Mutating a minibinder against small ribosomal subunit protein bS6

The target is small ribosomal subunit protein bS6, from the Terrabacteria group.

Target sequence: MKKYEILYIMRPNIGDEEIKKNVETINKIFYNNENKIIQSKELGLKDLAYCIDKHYKGYYVSMFLNAMPQMIEEFNRVVKINEDIIRSIVIKEE

Starting minibinder sequence: NELILENGYTAEENLQDLIHLLAAEQNEVKRVRAAGGKDEEEIDAFEILLGMLERLFRIYRPYFPEALRREAEAAIREGEAFLKEVRQ

Computed backbone of the complex, before any changes:
């Protein structure tokens, strides 16, 4: 069990319903008793400092969590296949 | 020959991204305040990004070239001063 901080960014042209669906899909990765989401906060639509995948804006979500390292691997896999998520940053706090 | 982090990007790429994102968010906070709007959510977002930058820099500092370390230190110093100012 390790502390992690995650920022992930969704493409700007998806609707509120799809945003909530993606957030729920990500949160479900950590819904077992071995993991705990400390905070999940939608920061909203932000300007990007540079173009990511032809987008100049993105929808930011911040997470603080305690998780098993293999669940971070699952997060990375889910993000890789989700066309709505254009960037992620994972920081292992230790 | 660079350290790759868990998200598939190098430590340098992650640091540069956070520096740029923090600068963009600082400008957004300034814009909202100048317009007389409610800035609490934007300031919270700025604080989150600043904290991420500080933690990433602290953890991976030995892997960064000196020029990038100086840039990150300046961005952190400026960000901390800005946060203190807007939270008064």
């Amino acid at each position: 069990m390790k502390k992690y901080e995650i920022l992930y960014i969704m493409r700007p042209n998806i609707g509120d319903e799809e945003i909530k669906k993606n957030v729920e899909t990500i949160n479900k990765i950590f819904y077992n008793n071995e993991n705990k989401i400390i905070q999940s906060k939608e920061l909203g639509l932000k300007d990007l400092a540079y173009c990511i995948d032809k987008h100049y804006k993105g929808y930011y979500v911040s997470m603080f969590l305690n998780a098993m390292p293999q669940m971070i691997e699952e997060f990375n896999r889910v993000v890789k296949i989700n066309e709505d998520i254009i960037r992620s940053i994972v920081i292992k706090e230790e | 020959n660079e350290l790759i982090l868990e998200n598939g990007y190098t430590a340098e790429e992650n640091l540069q991204d956070l520096i740029h994102l923090l600068a963009a968010e600082q400008n957004e906070v300034k814009r909202v305040r100048a317009a007389g709007g409610k800035d609490e959510e934007e300031i919270d977002a700025f604080e989150i990004l600043l904290g991420m930058l500080e933690r990433l820099f602290r953890i991976y500092r030995p892997y960064f070239p000196e020029a990038l370390r100086r840039e990150a230190e300046a961005a952190i110093r400026e960000g901390e001063a800005f946060l203190k100012e807007v939270r008064q």

Every structure and outcome here is a computed prediction, and none comes from a laboratory measurement.

1. We begin with two mutations in the binder, H20N in helix 1 and I59L in helix 2, and computed binding stays about level. The histidine rests against target A49 and Y50, whereas asparagine finds no lasting partner. At binder position 59, either side chain only grazes target I91 and K92. Binder M52 also loses touch with target I89. The histidine's packing seems dispensable, and we keep the starting design.

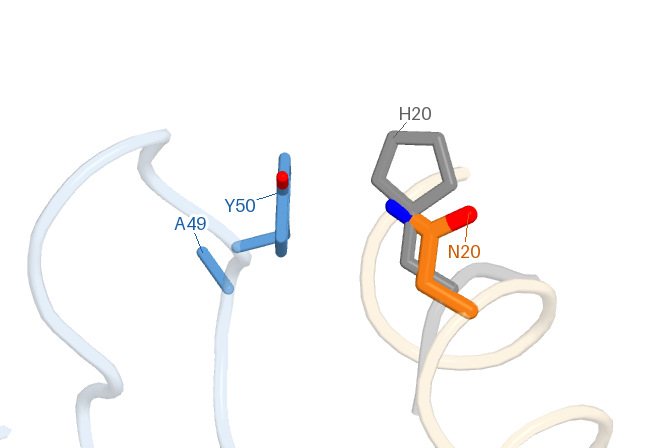
H20N beside target A49 and Y50, with the old side chain in gray, the new one in orange and target residues in blue. Here and below, any dashes link polar atoms that lie close in one sampled model; the discussion ignores those that don't recur across predictions.

2. Next come A45L and M52R, both in helix 2. This mutant comes out far behind the start in the prediction and cannot be placed reliably on the target. Originally, binder A45 sits against target L43, and binder M52 lies across target E5, L7, I89 and I91. Arginine probably puts a charge into a largely greasy patch, and leucine may crowd the alanine's spot. Either could be responsible.

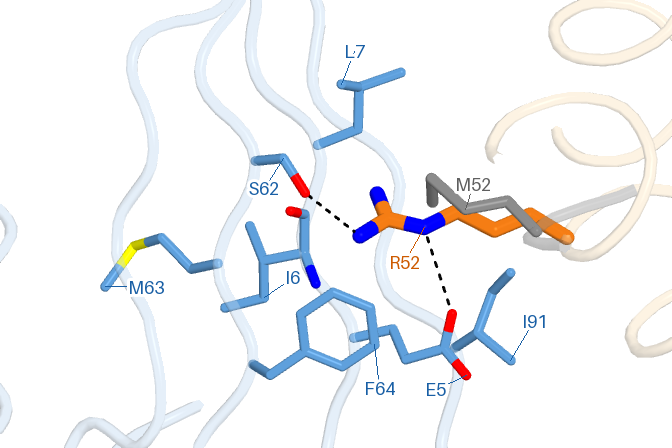
M52R among target residues including E5, L7, F64 and I91.

3. With E6G in the opening loop, E13Y in helix 1 and R55H in helix 2, the mutant roughly ties the start by the score. Glycine loses a backbone hydrogen bond to target N76, while tyrosine gains packing against target R87. Histidine replaces the arginine's salt bridges to target E5 and E93 with packing on both and a hydrogen bond to the former. Gains and losses may cancel, and nothing is carried forward.

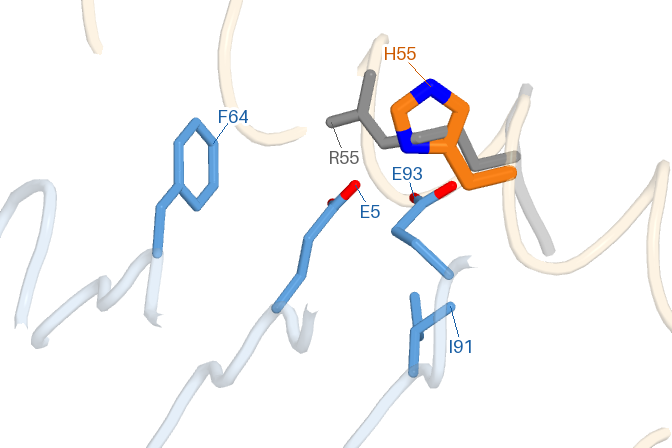
R55H with target E5, F64, I91 and E93.

4. Now take D17R in helix 1, with E42D and I48N in helix 2. Computed binding goes down sharply, and no trustworthy bound arrangement emerges. In the starting design, binder D17 hydrogen-bonds to target Y50 and pairs with target R87, binder E42 pairs with target K46, and binder I48 leans on target L43 and S62. Plausibly, the new arginine repels target R87 and asparagine is too polar to replace isoleucine.

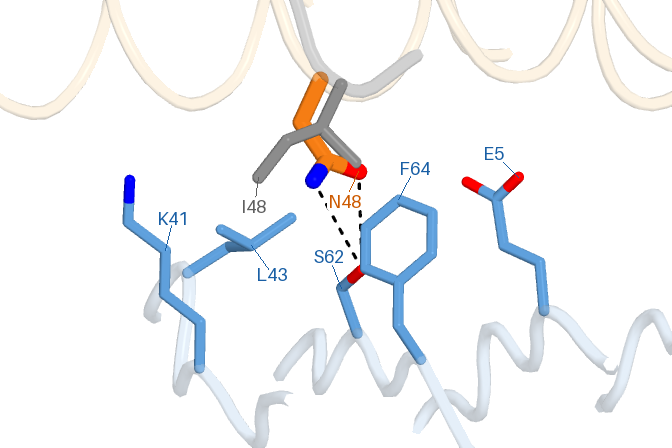
I48N near target K41, L43, S62 and F64.

5. This mutant combines E13R and H20G in helix 1 with E42K in helix 2, and it comes out ahead in the prediction. The mutated side chains hardly explain why. Arginine only brushes target Y50 and R87, glycine gives up the histidine's packing, and lysine turns a salt bridge with target K46 into a meeting of like charges. Elsewhere, binder N14 gains packing on target I89, and binder M52 on target I6, so the helices may settle more favorably. We keep all three mutations in the best design so far.

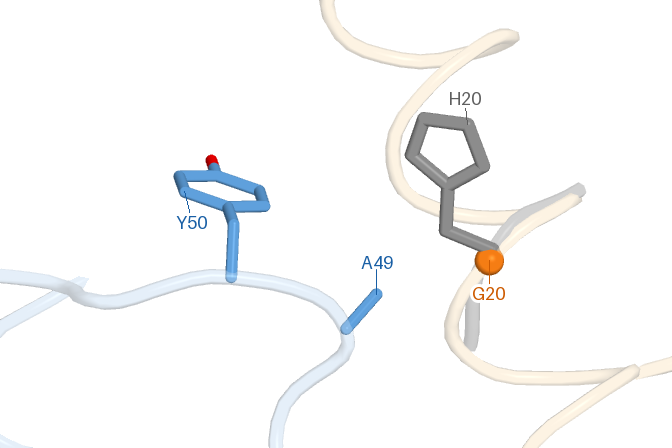
H20G next to target A49 and Y50.

6. Onto that design go A24G in helix 1, plus L49Y and I59F in helix 2. The result is far inferior by the score, and its position on the target is uncertain. The original side chains make only glancing contacts: alanine with target D47, leucine with target L7, and isoleucine with target I91, K92 and E93. The rings may be hard to accommodate, or glycine may loosen helix 1, but we have no dependable contacts to decide it.

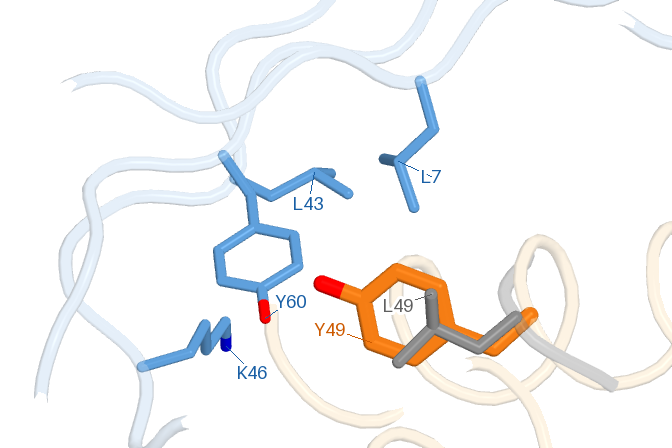
L49Y with target L7, L43, K46 and Y60.

7. What about N14D and L21F, both in helix 1? Computed binding goes up. Aspartate turns the asparagine's hydrogen bond to target R87 into a salt bridge while staying against target I89, so that arginine now pairs with both D14 and D17 of the binder. Where leucine touches target L48 and Y60, phenylalanine spreads over target L7, I9, A49 and Y60. Binder A24 also settles onto target D47. Charge pairing and fuller hydrophobic coverage could each contribute, and this becomes the best design so far.

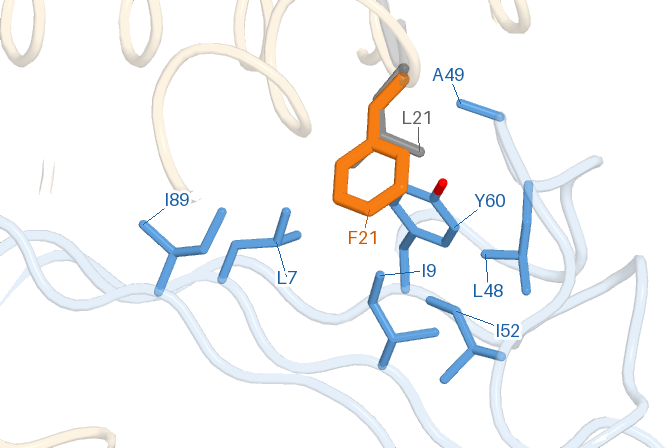
L21F among target residues including L7, I9, L48, A49 and Y60.

8. D17T in helix 1 and I59Y in helix 2 give a mutant inferior by the score to the best design so far. Threonine hydrogen-bonds to target Y50 and R87 but cannot supply the aspartate's salt bridge. Tyrosine lies against target K92, I91 and E93, making fuller contact than isoleucine. Meanwhile, binder F21 loses target A49, and binder A24 loses target D47. The added packing apparently fails to cover these losses.

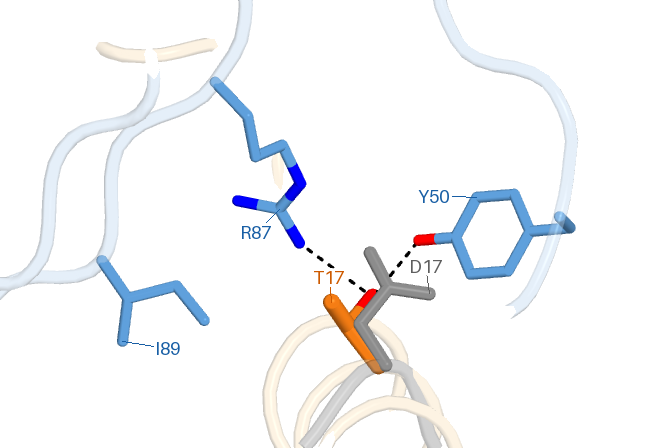
D17T with target Y50, R87 and I89.

9. R31K in helix 1 and F82M in helix 3 leave computed binding essentially unchanged. The arginine forms a salt bridge with target D47, which lysine does not maintain despite having the same charge. Binder position 82 stays off the interface with either residue. That salt bridge may be worth little, or new packing of binder R55 on target E93 may help offset it. Neither mutation is kept.

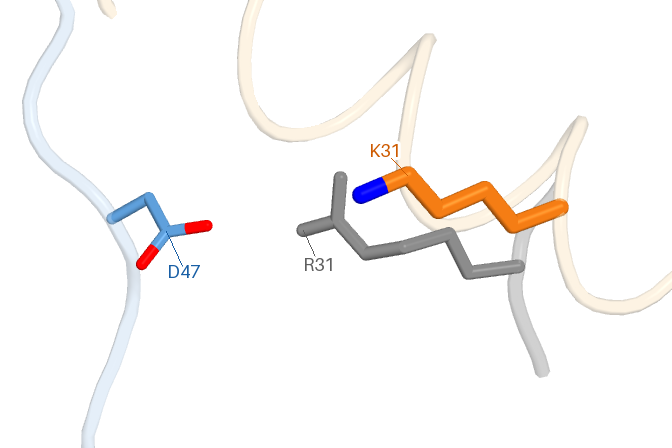
R31K beside target D47.

10. Here we have D14W and D17F in helix 1, with L49F in helix 2. The mutant comes out far behind in the prediction. The rings do find partners: tryptophan covers target R87, S88 and I89, binder F17 meets target I9, A49, Y50 and Y60, and binder F49 adds target L7, L43 and K46 to the leucine's contact with target Y60. Yet both salt bridges to target R87 vanish and the binder shifts, taking its L18 off target I89 and its F21 off target L7 and I9. Extra bulk seems a poor substitute for those interactions.

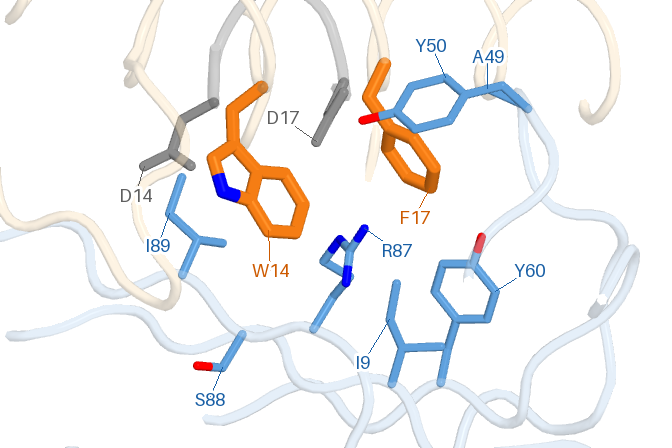
D17F and D14W with target residues including Y50, Y60, R87 and I89.

11. With F21L and E25Q in helix 1 and F82I in helix 3, computed binding goes down. Leucine returns to target L48 and Y60, giving up the ring's reach to target L7, I9 and A49. Glutamine still lies along target K46 but lacks the glutamate's salt bridge, and binder position 82 remains out of contact. This fits a preference for phenylalanine at binder position 21, although the lost charge may matter too.

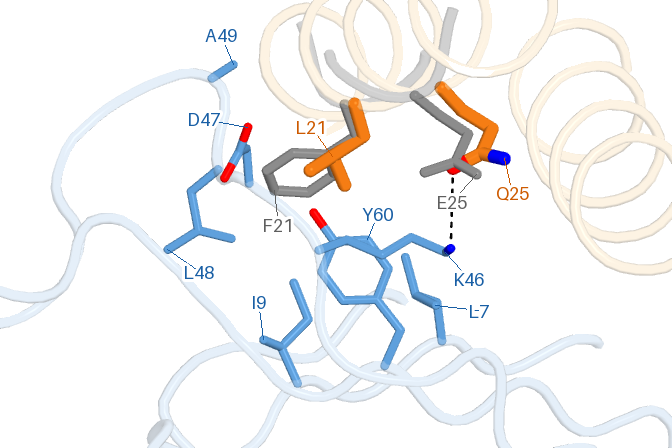
F21L and E25Q with target residues including L7, I9, K46 and Y60.

12. R69Q and A74R, both in helix 3, come out about even with the best design so far in the prediction. Neither position holds a contact with the target before or after, so moving a positive charge along this helix presumably matters little to the interface. We leave both mutations aside.

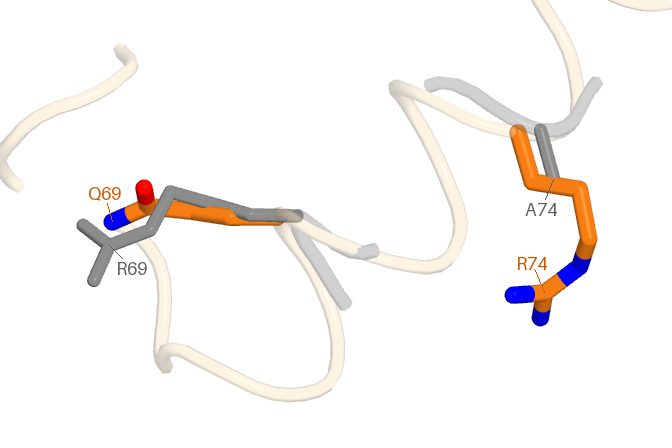
R69Q and A74R, with no target residue near enough to be drawn.

13. Consider E6K in the opening loop, together with D14Q and D17G in helix 1. By the score, this mutant is greatly inferior. Lysine removes a like-charge approach to target E73 but also drops the hydrogen bond to target N76. Glutamine keeps only the packing on target I89, and glycine scarcely reaches target Y50 or R87. Leaving target R87 without either acidic partner is a likely cause, and glycine may also weaken the helix.

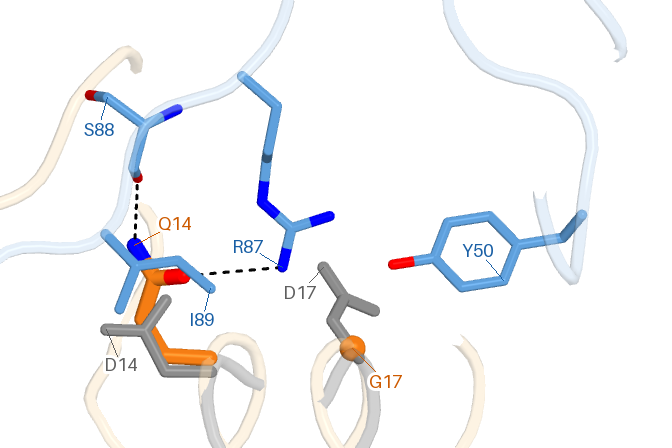
D14Q and D17G with target Y50, R87, S88 and I89.

14. Pairing D17L with E28K, both in helix 1, puts the mutant behind in the prediction. Lysine replaces a like-charge encounter with target D47 by packing and a salt bridge, which ought to be favorable. Leucine rests on target Y50, R87 and I89 but can form neither the aspartate's hydrogen bond nor its salt bridge. The polar contacts of binder D17 appear to be worth more than the new charge pair.

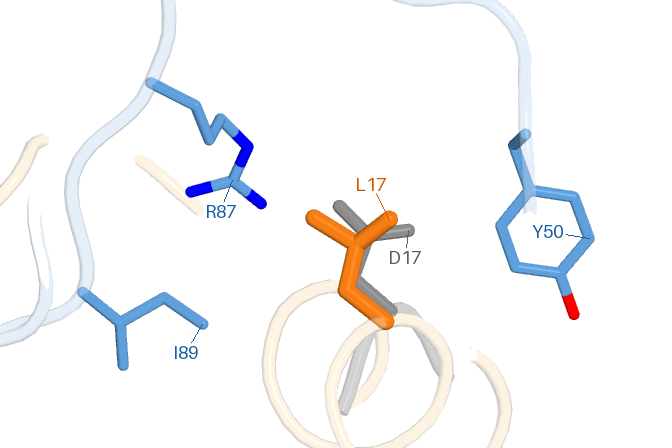
D17L with target Y50, R87 and I89.

15. R13W, D14N and E25R all lie in helix 1, and together they send computed binding steeply down. In the best design so far, binder R13 packs against and hydrogen-bonds to target Y50, and tryptophan keeps neither contact. Asparagine loses the salt bridge to target R87. The new arginine hydrogen-bonds to target Y60 and the backbone of target D47, but sets a positive charge beside target K46, the glutamate's former partner. Poorer charge matching at two sites probably contributes.

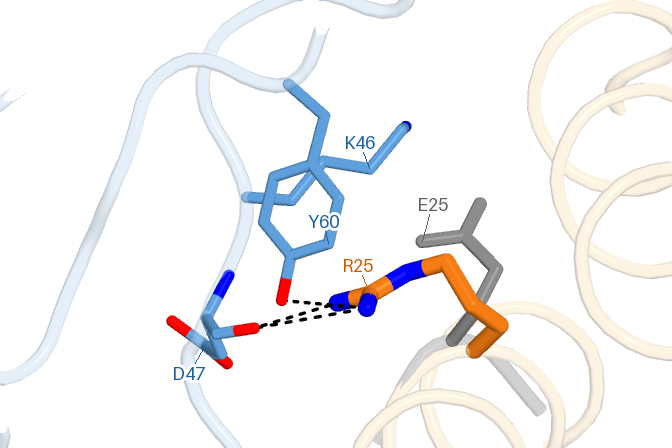
E25R with target K46, D47 and Y60.

16. We turn to Y9R in the opening loop, L18F in helix 1 and M52D in helix 2. The mutant is far inferior by the score, with no convincing placement on the target. Beforehand, the tyrosine leans on target R87, the leucine on target I89, and the methionine on target E5, L7, I89 and I91. Arginine would face a like charge, as would aspartate, in mostly nonpolar surroundings, and phenylalanine might crowd its site. Any of these could contribute.

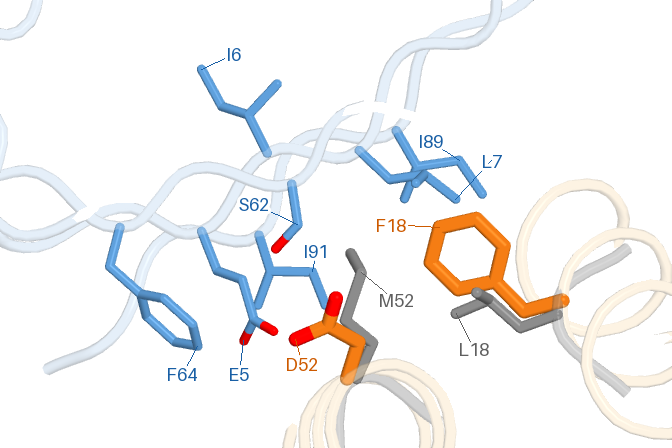
M52D and L18F, laid onto the earlier design's pose, near target E5, L7, I89 and I91.

17. With L18H and F21Y in helix 1, the mutant comes out behind in the prediction. Histidine only skims target L7 and I89, where leucine packs against the latter. Tyrosine retains the phenylalanine's contacts with target L7, I9 and Y60, exchanging target A49 for L48. Although binder I48 and L49 gain packing on target K41 and L43, respectively, more polar side chains seem less suited to this hydrophobic patch.

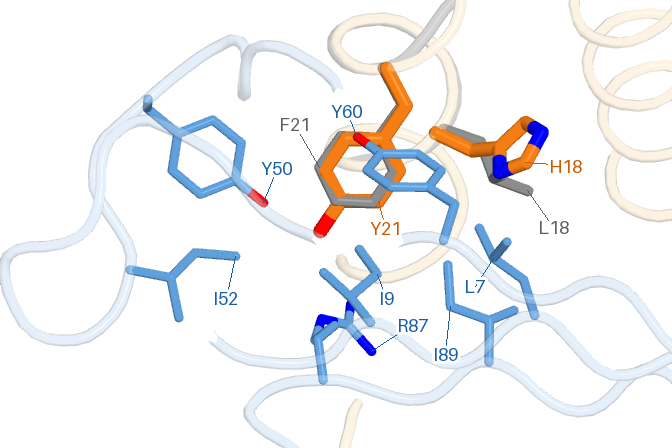
F21Y and L18H with target residues including L7, I9, Y60 and I89.

The best design overall is mutant 7, which carries E13R, N14D, H20G, L21F and E42K. It is far superior to the start by the score, and its interface is predicted with confidence.

Final sequence: NELILENGYTAERDLQDLIGFLAAEQNEVKRVRAAGGKDEEKIDAFEILLGMLERLFRIYRPYFPEALRREAEAAIREGEAFLKEVRQ

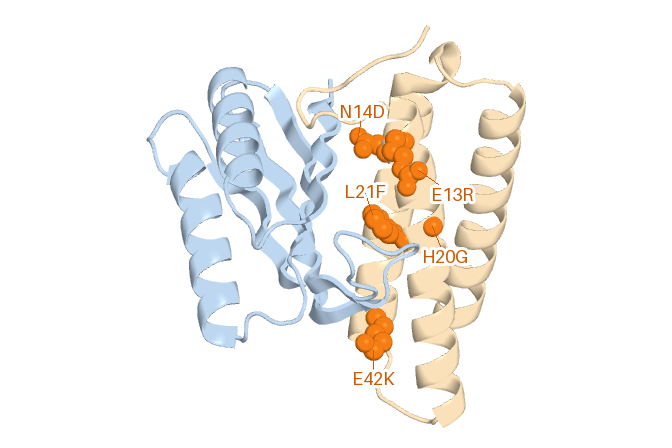
The whole final complex, with the target in pale blue, the binder in pale orange and side chains that differ from the start as orange spheres.

So what does this target want? Every mutant changes several residues, so single-position preferences are inferences. The predictions favor nonpolar side chains over the target's strands: phenylalanine at binder position 21 against target L7, I9 and Y60, leucine at binder position 18 against target I89, and methionine at binder position 52 against target L7, I89 and I91. Binder A45, I48, L49 and L56 complete that surface.

Around it, the predictions favor matched charges, above all aspartates at binder positions 14 and 17 for target R87, with the second also hydrogen-bonding to target Y50. Glutamate at binder position 25 appears to suit target K46. The salt bridges from binder positions 31, 42 and 55 seem more negotiable, and binder position 20 can apparently be small.

The predictions argue against trading the two aspartates for neutral or bulky residues, making binder positions 17 or 25 positive, and putting charged or polar groups at binder positions 18, 48 or 52. They favor added packing when it leaves the pairing with target R87 and the existing hydrophobic contacts intact.